Our target is a TetR-family transcriptional regulator from Butyrivibrio, or possibly one domain of it. The site is a largely helical surface, with a few loops, where hydrophobic and charged side chains sit side by side.

Here is the target sequence: MPKIIDNLREQIQIEAMHQILNNGYAKTTIRSVANGCNIAVGTLYNYFKSKDELIVSFMLEDWEQCVSVITAIQDSDPEAFLRQAHSALDKFIRKYERLFSDEDAQRVFSDVISKRQVQFKARIAQLIARAVENSDYDDIEFLTLHIAESIIRWTMANIPFDKQYSIIKKLV

And here is the starting binder, with three helices and 64 residues: MDYDLSNMTAEEFFDLLVDLAEQYPPKEFNKIMMELMRRYGEAHPDDDDGSSGLLVFLFFIFFS

Every structure and binding outcome you will see is computed, and none has been measured. We compare each design with the reference, meaning the best binder so far.

We begin with L54E, and the thing to know about it is that it weakens the predicted interaction. In the binder's third helix, Leu54 rests against target Tyr25 and Ala105. With glutamate there, no reliable pose emerges, perhaps because a charge is poorly suited to that nonpolar contact.

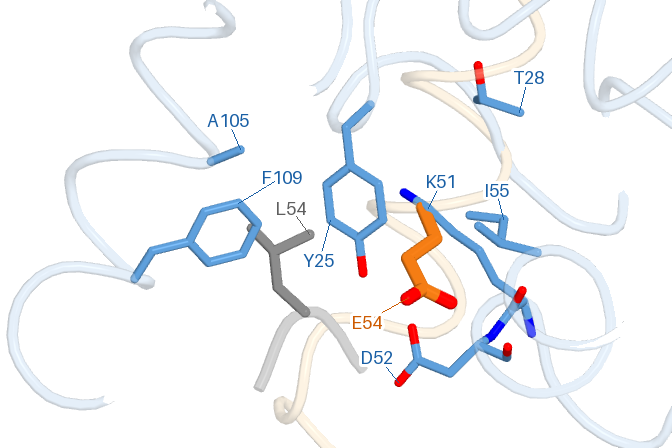
L54E is overlaid on the earlier pose near target Tyr25 and Ala105, with the old side chain gray, the new one orange and target residues blue. Only one of the repeated predictions is pictured each time, with dashes for its possible hydrogen bonds; the description keeps to bonds found in a majority of the models.

The design combining F14Y, R38K and G41A is a weaker predicted binder than the reference. Binder Phe14, in the first helix, lies against target Val112. In the second helix, Arg38 forms a salt bridge with target Glu53, and Gly41 grazes target Lys49 and Ser50. The variant has no trustworthy pose, and we cannot single out a cause.

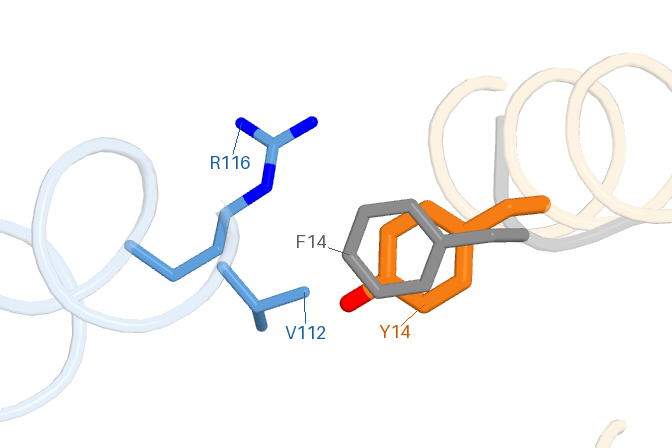
F14Y is overlaid on the earlier pose beside target Val112 and Arg116.

With L54E and F62I, the binder appears to bind less tightly in the model. These mutations alter its contacts with target Tyr25 and Ala105, and with Phe120, and the pose is again uncertain. L54E did that alone, so we learn little about F62I.

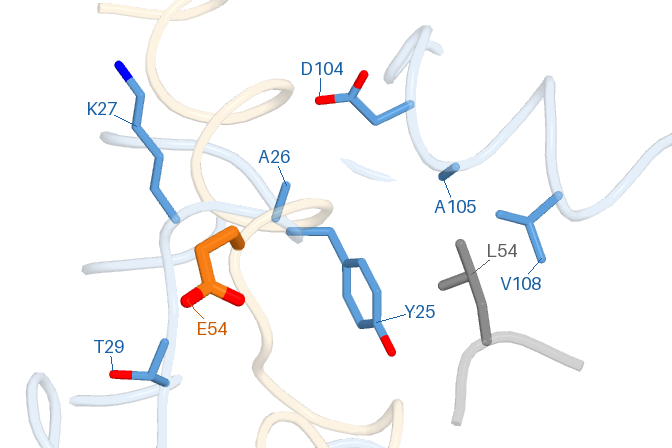
L54E is overlaid on the earlier pose near target Tyr25, Ala105 and Val108.

The thing to know about P26E with L55F is that the pair strengthens the predicted interaction. Binder Pro26, in the second helix, had no lasting contact, whereas glutamate hydrogen-bonds to target Trp63 and forms a salt bridge with Arg123. Binder Leu55 touched target Val108 and Val112, while phenylalanine finds no consistent partner. The glutamate is the tempting explanation, but neither mutation is tested alone. This becomes the reference.

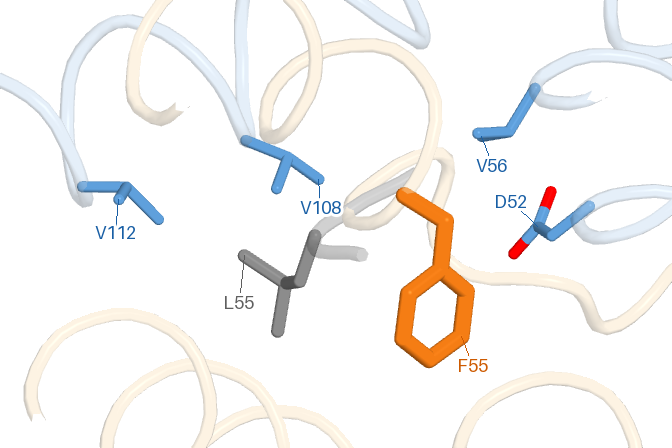
L55F is shown with target Asp52, Val56, Val108 and Val112.

The D46F and F60M design is a weaker predicted binder than the reference. The binder's loop residue Asp46 had no regular contact, and its Phe60 only brushed target Phe120. Those sparse contacts do not explain why the model now fails to settle on a pose.

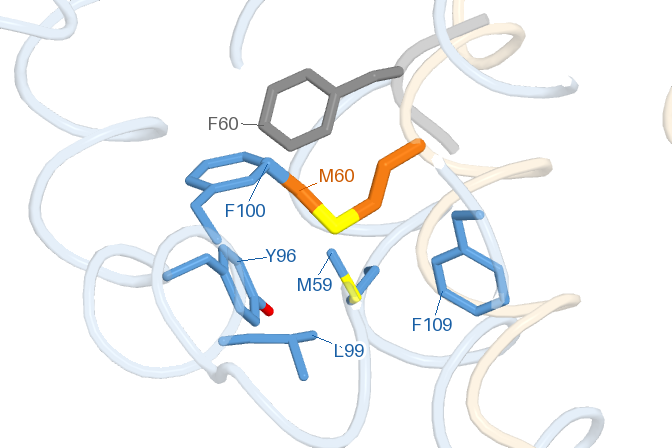
F60M is shown with target Met59, Leu99, Phe100 and Phe109.

With S64L, the binder appears to bind more tightly in the model. Its terminal serine hardly reached target Lys121 and Arg123. Leucine lies against target Phe120 and shares a backbone hydrogen bond with it, so a hydrophobic side chain plausibly anchors this end. The pose also shifts: binder Glu11 trades target Lys115 for Arg116, and binder Glu26 loses its salt bridge. We carry S64L forward.

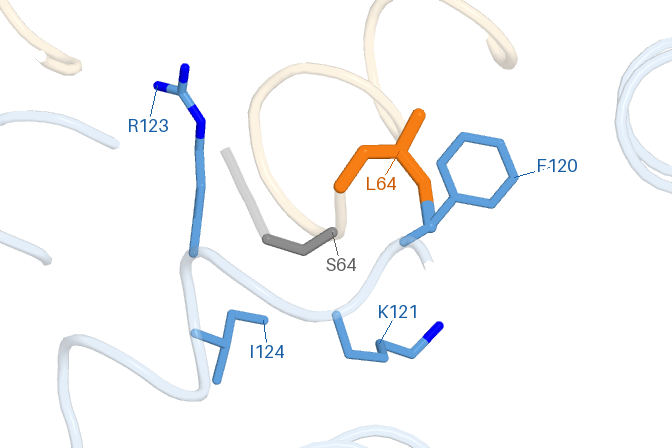
S64L is shown with target Phe120, Lys121 and Arg123.

The thing to know about R38L is that it greatly weakens the predicted interaction. Binder Arg38, though close to the like charge of target Lys49, pairs with Glu53 and hydrogen-bonds to the backbone of Asn46 and Tyr47. Leucine's side chain can do neither, which probably explains why no convincing pose remains.

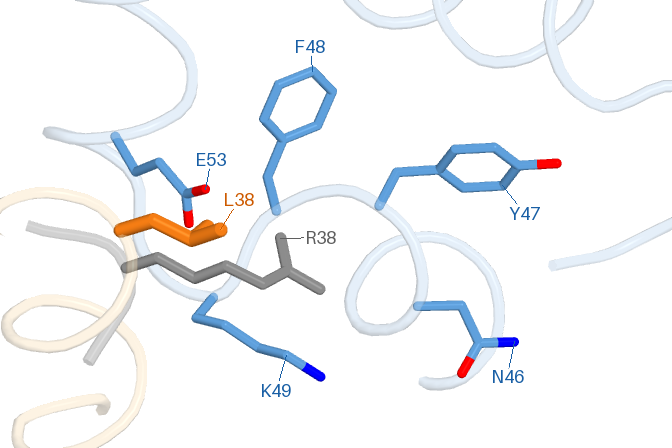
R38L is overlaid on the earlier pose near target Asn46, Tyr47 and Glu53.

The R38K design is about the same as the reference in predicted binding. Lysine gives up the bond to target Asn46 but keeps the Tyr47 backbone bond and the Glu53 salt bridge. Set beside leucine, this suggests that a positively charged hydrogen-bond donor is what matters. The reference keeps arginine.

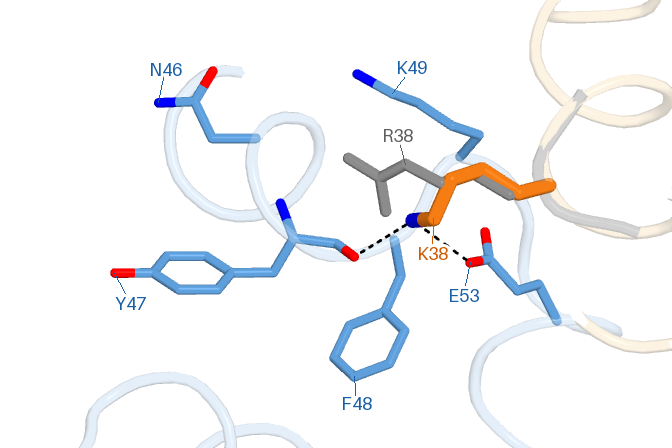
R38K is shown with target Asn46, Tyr47 and Glu53.

With F62I alone, the binder appears to bind about as tightly in the model. Binder Phe62 by now contacts target Met59, Leu60, Trp63 and Phe92. Isoleucine touches Phe100 instead, and binder Glu11 loses its salt bridge. One hydrophobic contact seems able to replace another here, and the reference stays.

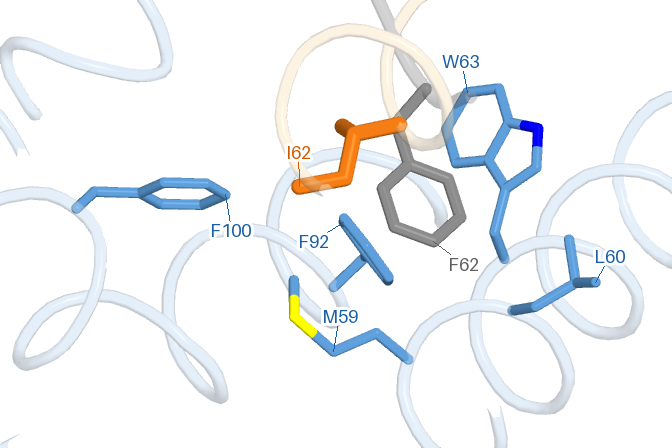
F62I is shown with target Met59, Leu60, Trp63, Phe92 and Phe100.

The thing to know about G41K with E42H is that the pair sharply weakens the predicted interaction. Binder Gly41 and Glu42 both sit by target Lys49, and the variant yields no dependable pose. Adding a positive charge and removing a negative one beside a lysine may be unfavorable, as may the bulk replacing glycine.

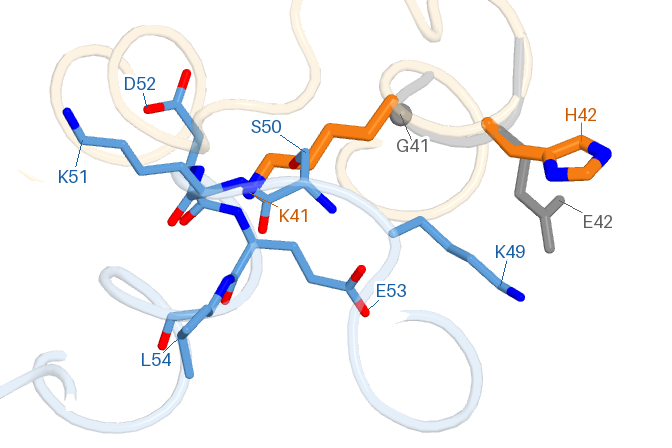
G41K and E42H are overlaid on the earlier pose near target Lys49, Ser50 and Glu53.

The M37L and D48A design is a much stronger predicted binder than the reference. At binder position 37, leucine keeps methionine's contact with target Val56 and exchanges Asp52 for Glu53. In the binder's loop, Asp48 scarcely touched target Lys51, whereas alanine bonds to it backbone to backbone and nestles against Tyr45. As the pose shifts, binder Asp49 engages target Thr29, Ile30 and Lys51. A small, neutral residue may let the loop dock, although the two mutations share the credit. Both enter the reference.

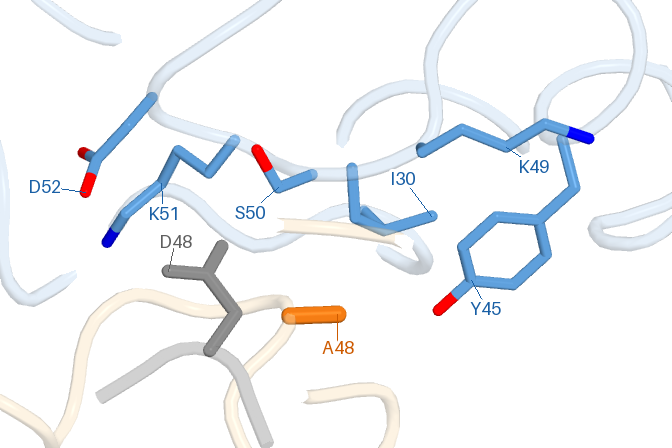
D48A is shown with target Ile30, Tyr45 and Lys51.

With S51E, F59V and F63I, the binder appears to bind more tightly in the model. Binder position 51 makes no persistent contact before or after. Val59 keeps target Leu99 and exchanges Tyr25, Ile55 and Met59 for Phe100 and Ala105. Ile63 retains target Trp63, Ile152 and Met156 while releasing Phe92, Ile93 and Phe100. Smaller side chains may seat the third helix better, since binder Phe55 and Phe62 both gain contacts, but no mutation is isolated. We keep all three.

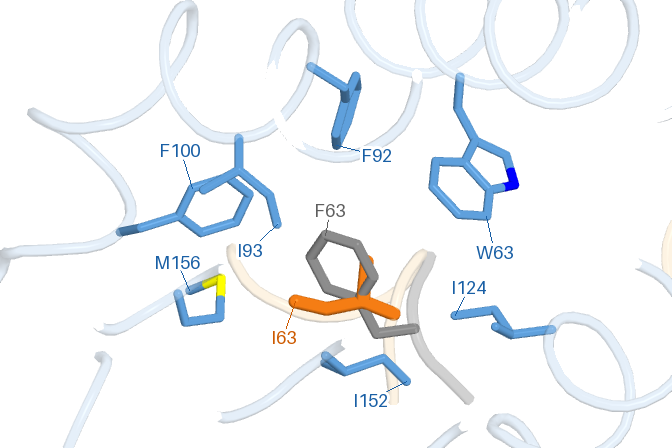
F63I is shown with target Trp63, Phe92, Ile152 and Met156.

The thing to know about E42Y with L64M is that the pair substantially weakens the predicted interaction. Binder Tyr42 still touches target Lys49, but without a complementary charge. Met64 keeps target Phe120 while losing leucine's Phe109 contact and Lys121 backbone bond. The pose moves, breaking the salt bridge from binder Asp19 to target Arg116. Either mutation could be responsible.

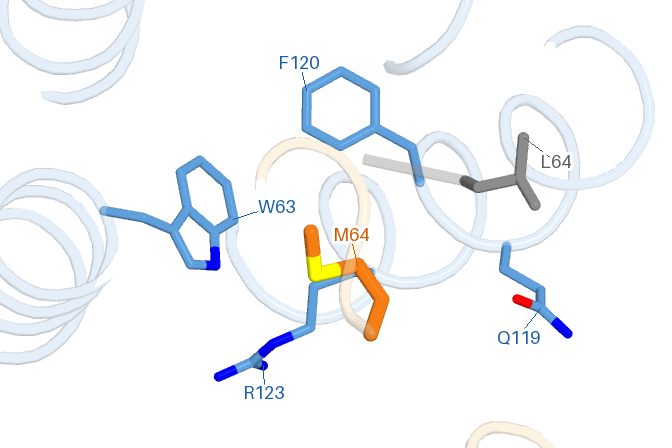
L64M is shown near target Phe120 and Arg123, with the old binder overlaid on the new pose.

The A48E and F60L design is a much weaker predicted binder than the reference. Binder Glu48 loses alanine's hold on target Tyr45 and Lys51. Binder Phe60 had come to lie among target Phe100, Ala105, Gln106, Phe109 and Met156, whereas leucine reaches only Met59 and Phe100 in a shifted pose. Both the loop and the hydrophobic cluster seem to suffer.

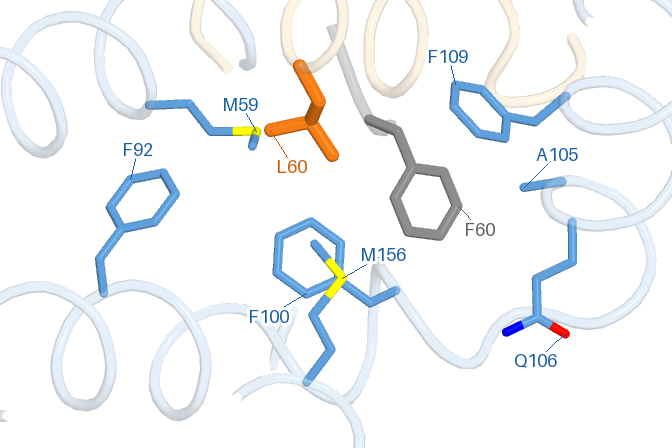
F60L is shown with target Met59, Phe100, Phe109 and Met156.

With E26Q and F55H, the binder appears to bind far less tightly in the model. Binder Gln26 hydrogen-bonds to target Arg123 rather than Trp63. Binder Phe55 had settled against target Tyr25, Asp52, Ile55 and Leu99. Histidine bonds to Tyr25 and touches Asp104 but leaves the other three, and the pose shifts. The new hydrogen bonds apparently do not make up for the lost packing or charge.

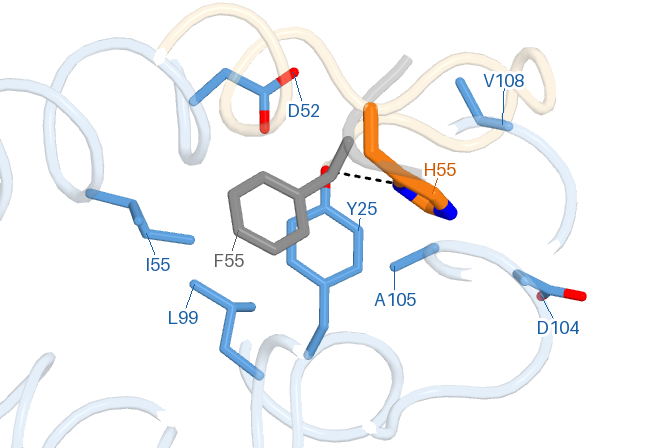
F55H is shown with target Tyr25, Ile55, Leu99 and Asp104.

The thing to know about F55N with F62W is that the pair greatly weakens the predicted interaction. Of the target residues around binder Phe55, asparagine only skims Asp52. Binder Trp62 leaves target Val56, Met59, Leu60 and Trp63 for Phe120 as the pose rearranges. Polarity at 55, bulk at 62, or both may dislodge the helix.

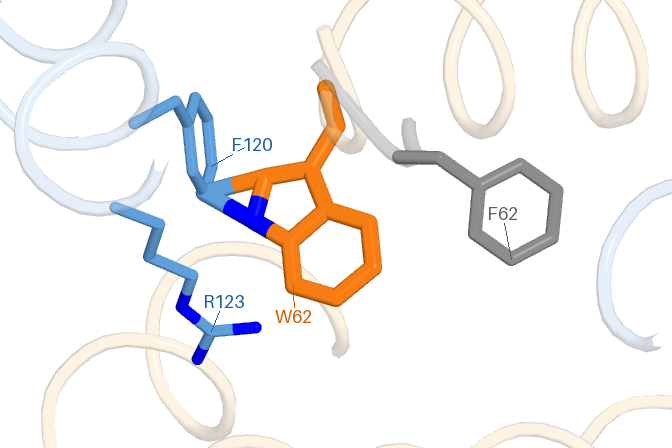
F62W is shown near target Phe120 and Arg123, with the old binder overlaid on the new pose.

The best design therefore carries P26E, M37L, D48A, S51E, L55F, F59V, F63I and S64L. It is predicted to bind far better than the start, with a confidently modelled interface.

Here is its sequence: MDYDLSNMTAEEFFDLLVDLAEQYPEKEFNKIMMELLRRYGEAHPDDADGESGLFVFLVFIFIL

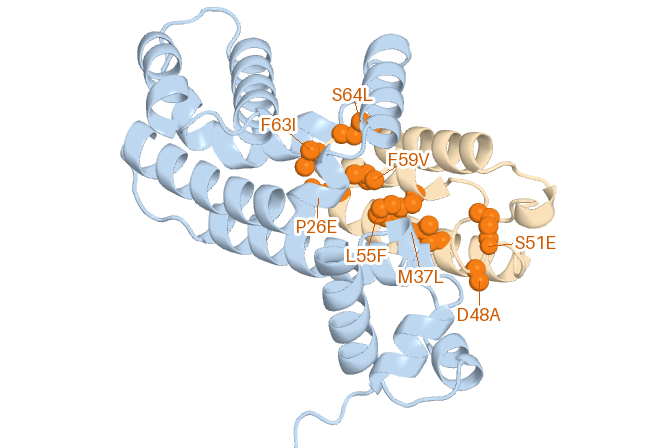
The final complex shows the target in pale blue and the binder in pale orange, with side chains that differ from the start as orange spheres.

So what does this target want? The predictions favor a hydrophobic third helix on the binder: phenylalanine at 55 by target Tyr25 and Leu99, phenylalanine at 60 by Phe100 and Phe109, smaller branched residues at 59 and 63, phenylalanine or isoleucine at 62, and leucine at 64 against Phe120. From the second helix, they favor leucine at 37 on target Val56, arginine or lysine at 38 facing Glu53, and glutamate at 26 near Trp63 and Arg123. In the loop, they favor alanine at 48 against target Tyr45.

They argue against leucine at binder position 38 and, at least in the starting pose, glutamate at 54. More tentatively, since these mutations came in pairs, they discourage polar residues at 55, an acid at 48, a smaller residue at 60, tryptophan at 62, and disturbing Gly41 or Glu42 beside target Lys49.